# A nanobody against the UPF0102 protein BFP76_01445

The target is the UPF0102 protein BFP76_01445 from Amylibacter.

Target sequence: MNASQNYHAGQIAEEIVAQKYVAAGFDVISKRYRRREGEIDLVLGHKDKLYFVEVKKSSSFDKAAERINLHQISRIKNAAMRFLVDTGRKLETEMRFDAALVNGVGQVKVIANAF

Starting nanobody, numbered sequentially along the chain: EVQLQASGGGLVQPGGSLRLSCAASGITVSDAVMSWYRQAPGKQREVVATIQEDGRTRYQDSVEGRFTISRDMAKNTVYLQMNSLKPEDTAVYFCNAWELGPVAYDYWGQGTQVTVSS

This is the structural model for those sequences.
């Protein structure tokens, strides 16, 4: 076991990922945003741009990636549009959609513009 | 292979100072988001200070004004200068590199123990 990383084992994957983005200078705007149209695990802001992040955890990055599917992608994009409306933001707001993968020891792999 | 070697921990009295060092190889410190994390016994690991690729810094509220993150490009090393240390700063401190790109991946160094006790 990797001693420096075992202490992440009890953390919720979304918290691990949020901390990474915060460390990189991002602001957390919303967690677990849910509407009829869909749901988003994390909404983050950086330099007037919005980042919508889907978080998947499994024993490995490959297994975590297998849990992302087209239905979820559609729901994330629908929820993002609703988020703009709900928060009074312009429809032209710059958005990025990331997939954040967390493995069994709490390491994080982020695929930018994943969908 | 990316390696991060953290050092500089130790025992210090309240009000004292320590400087932590994180020597990097396999990665250039200006090409990554470099951070110091800490983990106290029984607590979750938390980010303490970050220096971004462009040199901007961010600090946890409890350490702002007391801790300074910096880097030396010639030595490919990141530092955490910790001043006015308090018992609540006692923790294992870890260096982290978050290499940005189309696929971002993190790298961790071994921890270095900081103990603040009278």
């Amino acid at each position: 076991m990797n001693a420096s990383q075992n202490y992440h084992a009890g953390q919720i994957a979304e918290e691990i990922v949020a901390q990474k983005y915060v460390a990189a200078g991002f602001d957390v705007i919303s967690k677990r945003y849910r509407r009829r149209e869909g749901e988003i695990d994390l909404v983050l802001g950086h330099k007037d741009k919005l980042y919508f992040v889907e978080v998947k955890k499994s024993s490995s990055f490959d297994k975590a990636a297998e849990r992302i599917n087209l239905h979820q992608i559609s729901r994330i994009k629908n929820a993002a549009m609703r988020f703009l409306v709900d928060t009074g933001r312009k429809l032209e707001t710059e958005m990025r959609f990331d997939a954040a993968l967390v493995n069994g020891v709490g390491q994080v792999k982020v695929i930018a513009n994943a969908f | 292979e990316v390696q991060l070697q953290a050092s500089g921990g130790g025992l210090v009295q309240p009000g004292g100072s320590l400087r932590l060092s994180c020597a990097a190889s396999g990665i250039t410190v200006s090409d990554a988001v470099m951070s110091w994390y800490r983990q106290a016994p029984g607590k979750q690991r938390e980010v303490v200070a970050t220096i971004q690729e462009d040199g901007r810094t961010r600090y946890q509220d409890s350490v702002e004004g007391r801790f300074t993150i910096s880097r030396d490009m010639a030595k490919n090393t990141v530092y955490l200068q910790m001043n006015s240390l308090k018992p609540e700063d006692t923790a294992v401190y870890f260096c982290n590199a978050w290499e940005l790109g189309p696929v971002a991946y993190d790298y961790w160094g071994q921890g270095t123990q900081v103990t603040v006790s009278s």

All structures and binding effects described here are computed predictions, not measurements.

## CDR3 and the target's Lys20

The starting design is the first reference, the design against which a change is judged. The first step, N96R, replaces the binder's Asn96, a CDR3 residue that only grazes Lys20 on a target helix. Here N96R sharply lowers predicted binding. No reliable complex emerges, plausibly because arginine brings both bulk and positive charge close to the lysine. Asn96 stays.

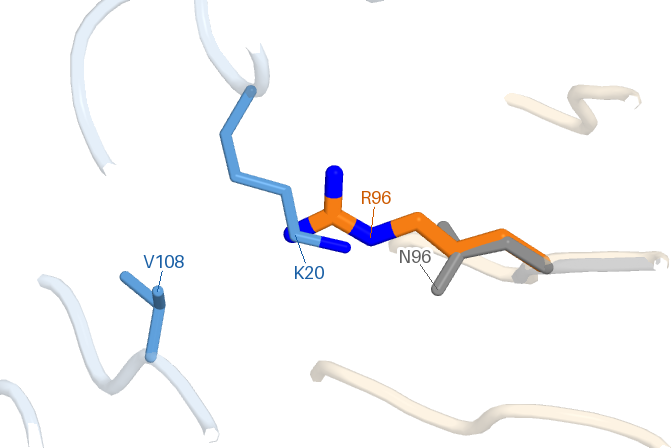
N96R overlaid on the reference pose near target Lys20 and Val108, with the old side chain in gray, the new one in orange and target residues in blue. Here and below, any dashes link polar atoms that lie close in one sampled model; some don't hold up in repeat predictions, and the text doesn't count them.

D106Y replaces the binder's Asp106, which rests against target Lys20 and forms a salt bridge with it. Predicted affinity after D106Y is greatly reduced. The variant cannot be placed with confidence, and a likely cause is that the large, neutral tyrosine cannot balance the lysine's charge.

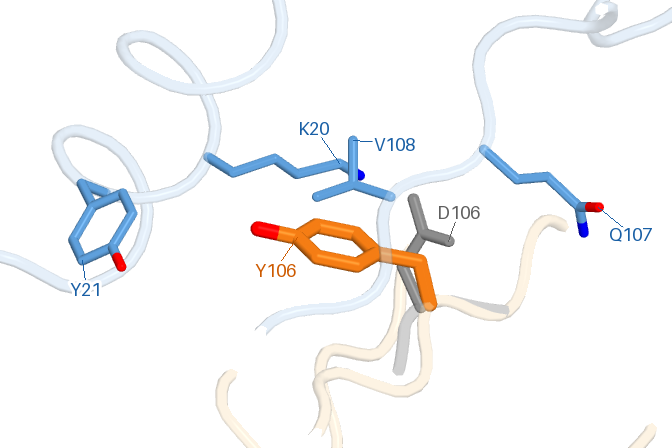
D106Y overlaid on the reference pose, with target Lys20, Tyr21, Gln107 and Val108.

W98Q alters the binder's Trp98, which lies against target Lys20, Val108 and Val110. Carrying W98Q, the binder is expected to bind far worse than the reference. Its position becomes uncertain. Tryptophan spans the target's helix and strand with a broad, largely nonpolar face, which a slender, polar glutamine probably cannot replace.

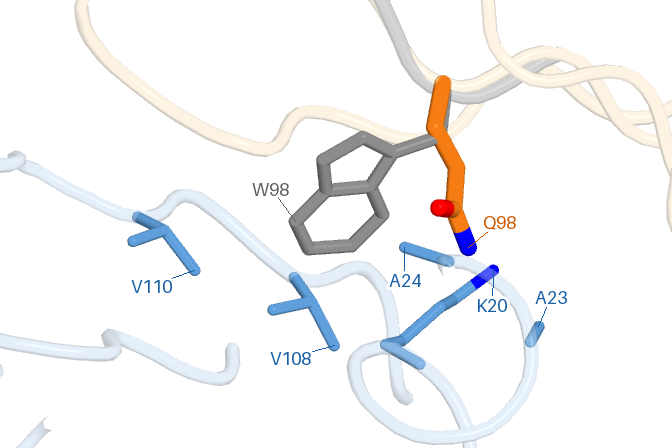
W98Q overlaid on the reference pose, with target Lys20, Ala23, Ala24, Val108 and Val110.

W98F exchanges the same tryptophan for a smaller aromatic residue. With W98F, the binder ends up binding worse in the prediction, though the loss is milder than with glutamine. Neither variant has a dependable pose, but the comparison suggests that an aromatic ring recovers some packing and that the full indole fits better. Trp98 is retained.

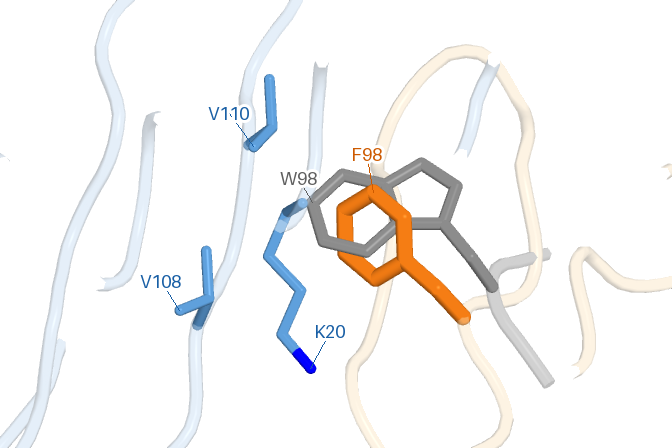
W98F beside target Lys20, Val108 and Val110.

D106L returns to the binder's Asp106, the charged partner of target Lys20. Here D106L lowers computed binding steeply, and no clear bound arrangement results. Leucine is branched like aspartate and much nearer its size than tyrosine is, so the loss of the carboxylate looks more important than added bulk.

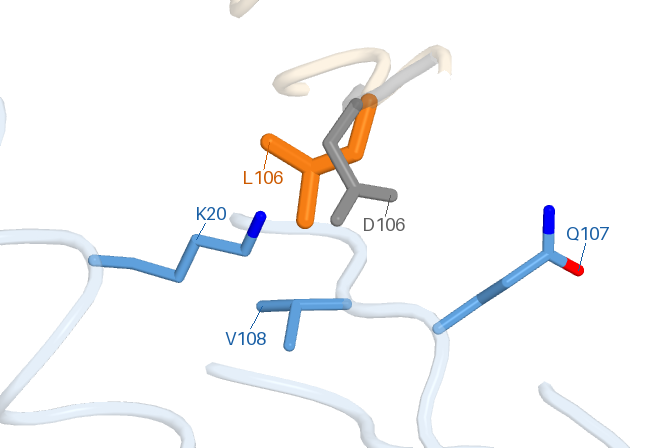
D106L overlaid on the reference pose, with target Lys20, Gln107 and Val108.

## CDR2 at the end of the target helix

Q52F replaces the binder's Gln52, which brushes target Ala24, Gly25 and His46. Modelled affinity after Q52F is much reduced. The new contacts are unresolved, but a rigid ring may be hard to accommodate where the helix turns into a loop.

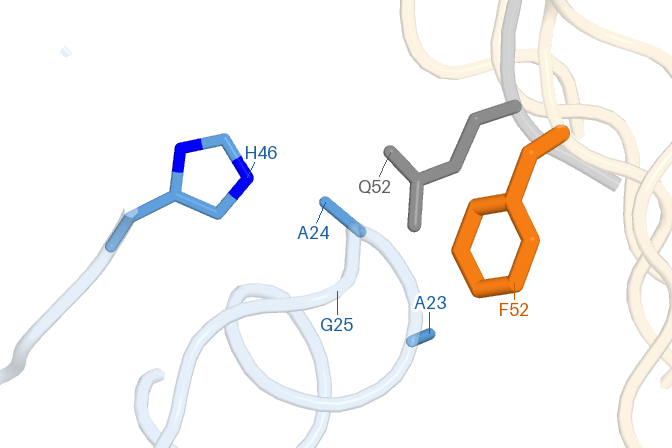
Q52F beside target Ala23, Ala24, Gly25 and His46.

Q52E gives that lightly engaged position a negative charge while preserving its shape. Carrying Q52E, the binder is predicted to bind worse than the reference. Its pose is again doubtful. Both replacements lack glutamine's ability to donate a side-chain hydrogen bond, so a neutral amide may suit this spot. The starting design remains the reference.

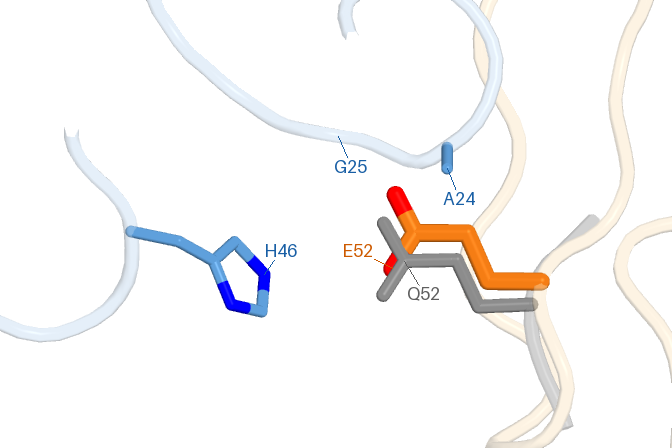
Q52E beside target Ala24, Gly25 and His46.

## CDR3 along the target's C-terminal strand

Y105M replaces the binder's Tyr105, which leans on target Phe61 and Lys109. With Y105M, the binder ends up with better predicted binding, and this variant becomes the reference. Met105 keeps the contact with Phe61 but gives up the one with Lys109. The contacts alone do not explain the gain, though a flexible, nonpolar chain may settle against the phenylalanine more easily.

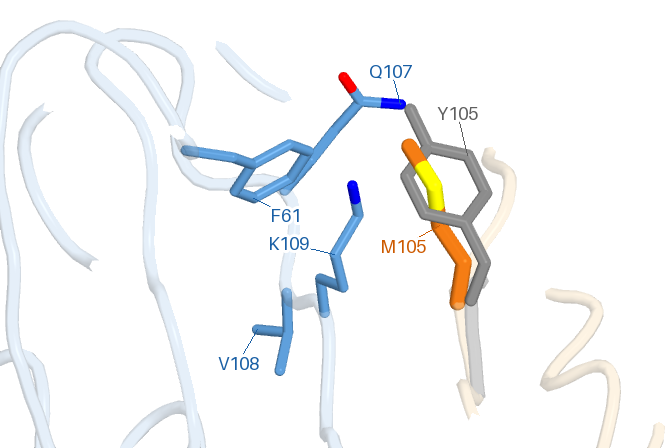
Y105M beside target Phe61, Gln107, Val108 and Lys109.

P102D alters the binder's Pro102, whose backbone hydrogen-bonds to that of target Ala112. Here P102D keeps predicted binding steady, and the change is not adopted. Asp102 makes the same bond, which presumably depends little on the side chain because it joins main-chain atoms.

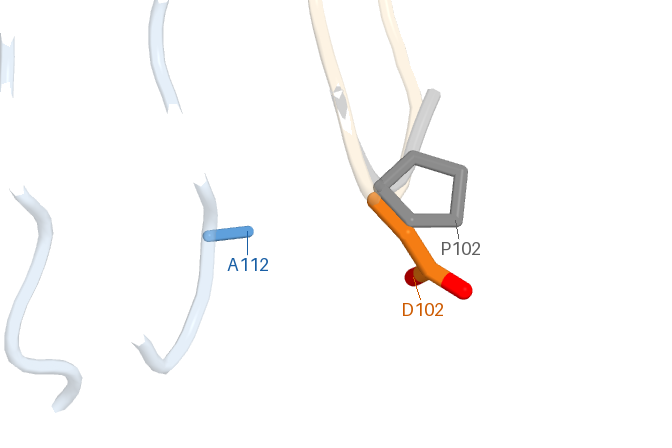
P102D beside target Ala112.

## The helix face at Ala23 and Lys20

T50L replaces the binder's Thr50, a CDR2 residue seated on target Ala23. Computed affinity after T50L is reduced, so threonine stays. Leu50 still touches Ala23, and contacts appear elsewhere: binder Val33 meets Ala23, while binder Gln52 and Trp98 hydrogen-bond to the target backbone at Ala23 and Lys20, respectively. The larger leucine may shift the interface into a less favorable fit despite these additions.

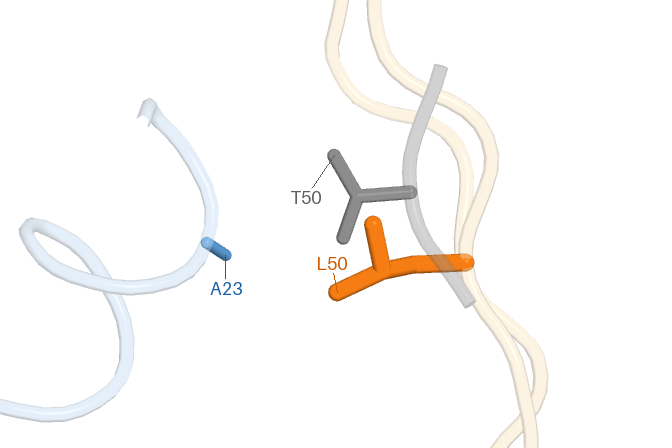
T50L beside target Ala23.

N96G removes the side chain of the binder's Asn96, which makes only glancing contact with target Lys20. Carrying N96G, the binder is expected to bind far worse than the reference. Gly96 has no lasting contact with the target, although binder Val33 gains one with target Ala23, and binder Asp106 and Trp108 reach target Gln107. Since arginine also fares badly, a compact polar side chain may be needed here, either to meet the lysine or to support the base of CDR3.

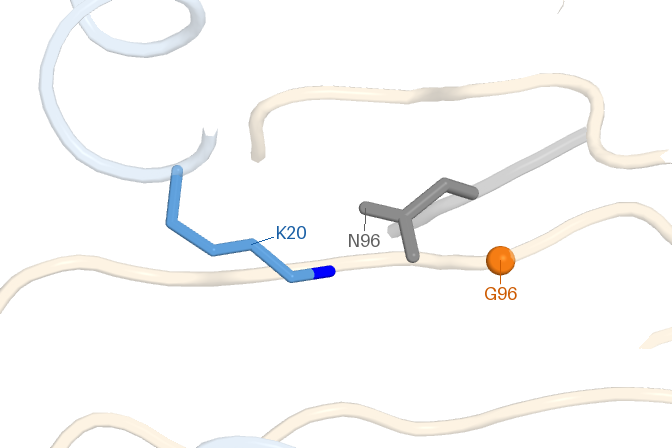
N96G beside target Lys20.

D106F replaces the binder's Asp106, which in the current reference pairs with target Lys20 and also bonds to the backbone of target Val108 through both its main chain and its side chain. With D106F, the binder ends up with far weaker modelled binding and no trustworthy pose. Like tyrosine and leucine, phenylalanine lacks the carboxylate that appears to link helix and strand. The reference still carries only Y105M.

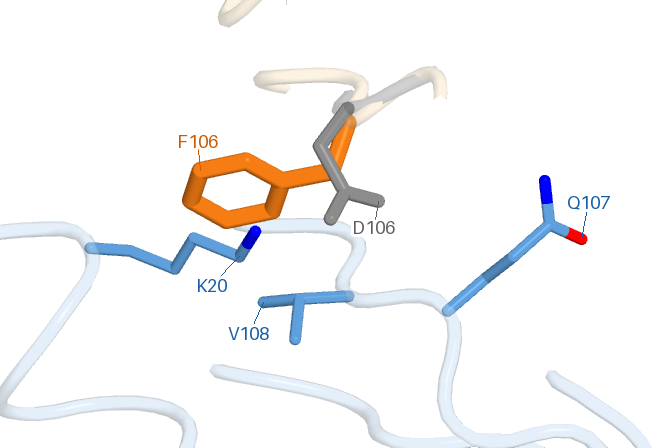
D106F overlaid on the reference pose, with target Lys20, Gln107 and Val108.

## The strand pairing and Phe61

A104S adds a hydroxyl to the binder's Ala104, which pairs backbone to backbone with target Val110. Here A104S raises predicted binding and joins Y105M in the reference. Ser104 keeps the same bond and shows no new target contact, so the cause is unclear. The small polar group may help to steady the loop locally.

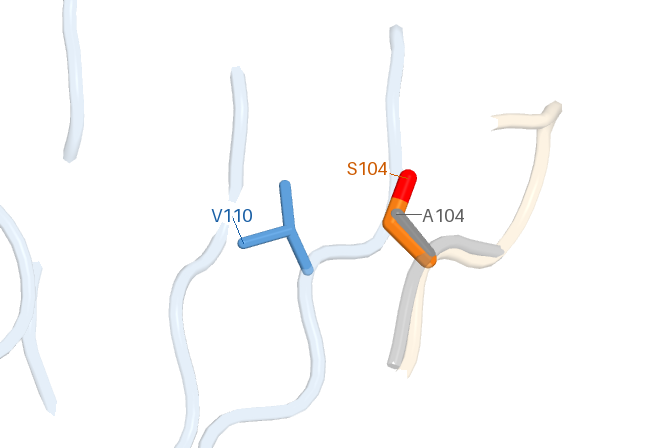
A104S beside target Val110.

M105I replaces the binder's Met105, which rests on target Phe61. Predicted affinity after M105I is improved, and the reference now carries Ser104 and Ile105. Isoleucine holds on to Phe61 and also contacts target Gln107 and Lys109. Its beta-branched shape generally favors an extended backbone, so it may reinforce the strand pairing while fitting more snugly than methionine or tyrosine.

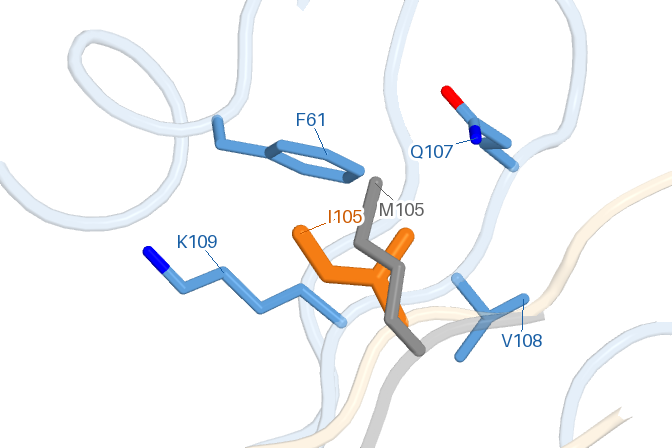
M105I beside target Phe61, Gln107, Val108 and Lys109.

P102D is now applied to this reference, where the binder's Pro102 still shares a backbone hydrogen bond with target Ala112. Carrying P102D, the binder is predicted to bind much like the reference. The bond survives again, supporting the idea that the main chain does the work here. Proline is kept.

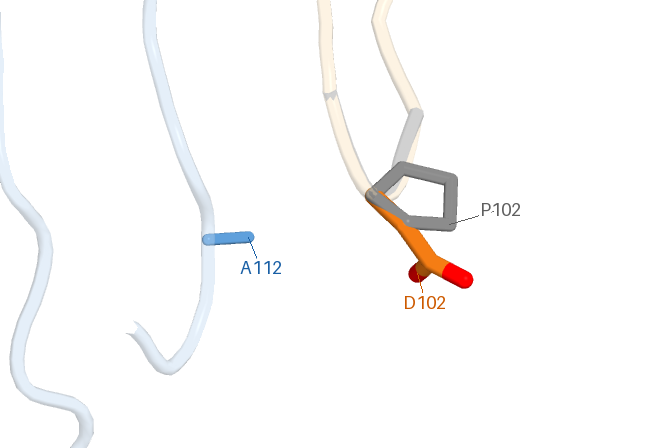
P102D in the Ser104 and Ile105 background, beside target Ala112.

## CDR2 and the stretch from Val22 to Asp27

T50L also recurs in this background, with the binder's Thr50 still lying against target Ala23. With T50L, the binder ends up binding far worse in the prediction. Leu50 keeps that contact, but the binder's framework residues Arg45 and Val47 lose their backbone hydrogen bonds to target Gln19. In both backgrounds leucine rearranges contacts beyond its own, which suggests that its bulk disturbs how the nanobody sits on the helix.

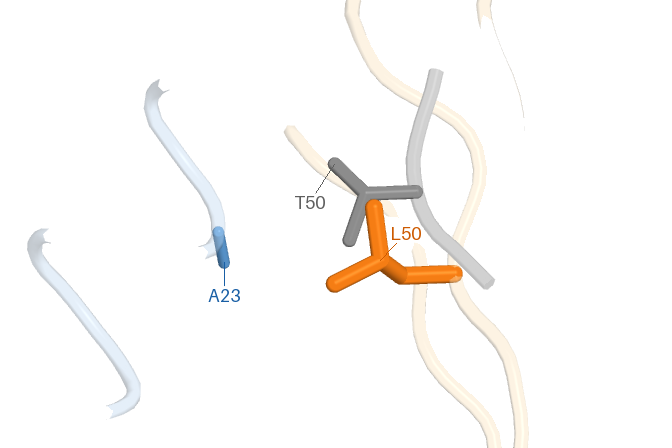
T50L in the Ser104 and Ile105 background, beside target Ala23.

R58T shortens the binder's Arg58, which forms a salt bridge with target Asp27, lies over Gly25 and hydrogen-bonds to the backbone of Val22 and Phe26. Here R58T lowers expected binding, and arginine stays. Thr58 makes no persistent contact with the target, probably because it has neither the reach for this loop nor a charge to complement the aspartate.

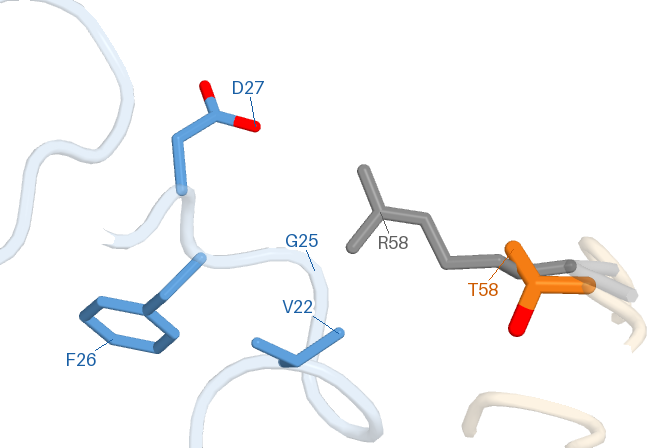
R58T beside target Val22, Gly25, Phe26 and Asp27.

## CDR3 opposite Val110

S104H puts an imidazole ring on the binder's position 104, where serine pairs with the backbone of target Val110. Computed affinity after S104H is greatly reduced. No convincing complex is found, perhaps because the ring needs more room than the closely paired strands allow.

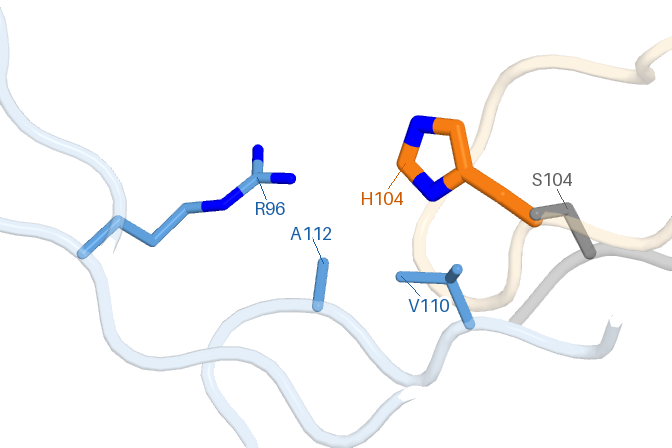
S104H beside target Arg96, Val110 and Ala112.

S104L swaps the same serine, the backbone partner of target Val110, for an aliphatic residue. Carrying S104L, the binder is modelled as binding far worse than the reference, and its placement is uncertain. Alanine and serine are accommodated whereas the chemically dissimilar histidine and leucine are not, so size is the likeliest limit. Ser104 remains.

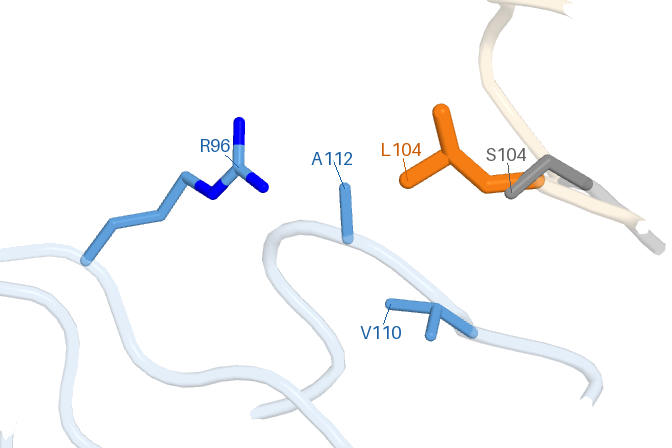
S104L beside target Arg96, Val110 and Ala112.

## The interface as a whole

The best design carries A104S+Y105I relative to the start. Its predicted binding is far better than that of the starting nanobody, and its interface is modelled with confidence.

Final sequence: EVQLQASGGGLVQPGGSLRLSCAASGITVSDAVMSWYRQAPGKQREVVATIQEDGRTRYQDSVEGRFTISRDMAKNTVYLQMNSLKPEDTAVYFCNAWELGPVSIDYWGQGTQVTVSS

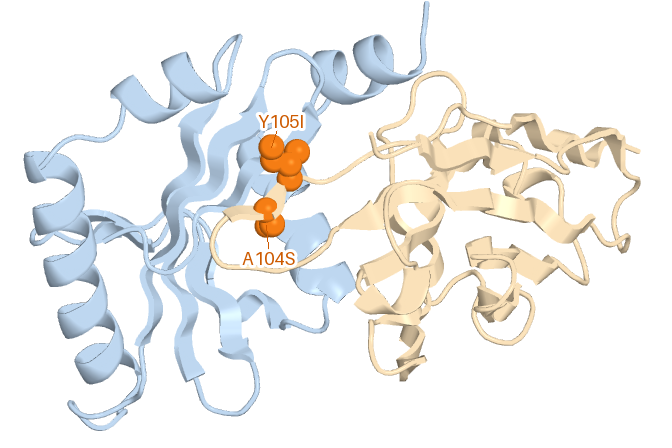
The final complex, with the target in pale blue, the binder in pale orange and the side chains of A104S+Y105I as orange spheres.

The predictions favor a binder whose CDR3 runs along the target's C-terminal strand, with binder positions 102, 104 and 106 bonding to the backbone of target Ala112, Val110 and Val108. Position 104 should be small, with serine preferred to alanine. At 105, facing target Phe61, isoleucine is preferred to methionine and methionine to tyrosine. Position 102 accepts proline or aspartate about equally.

Around target Lys20, the favored binder residues are a negatively charged Asp106, a broad aromatic Trp98 and a compact Asn96, which hydrogen-bonds to the lysine in the final model. In CDR2, the predictions favor a small Thr50 and a neutral, polar Gln52 against the helix end, with a long, positive Arg58 reaching target Asp27.

The changes to avoid, on these predictions, are added bulk at 50, 52 or 104, an acid at 52, arginine or glycine at 96, a smaller side chain at 58 or 98, and a hydrophobic or aromatic replacement for Asp106.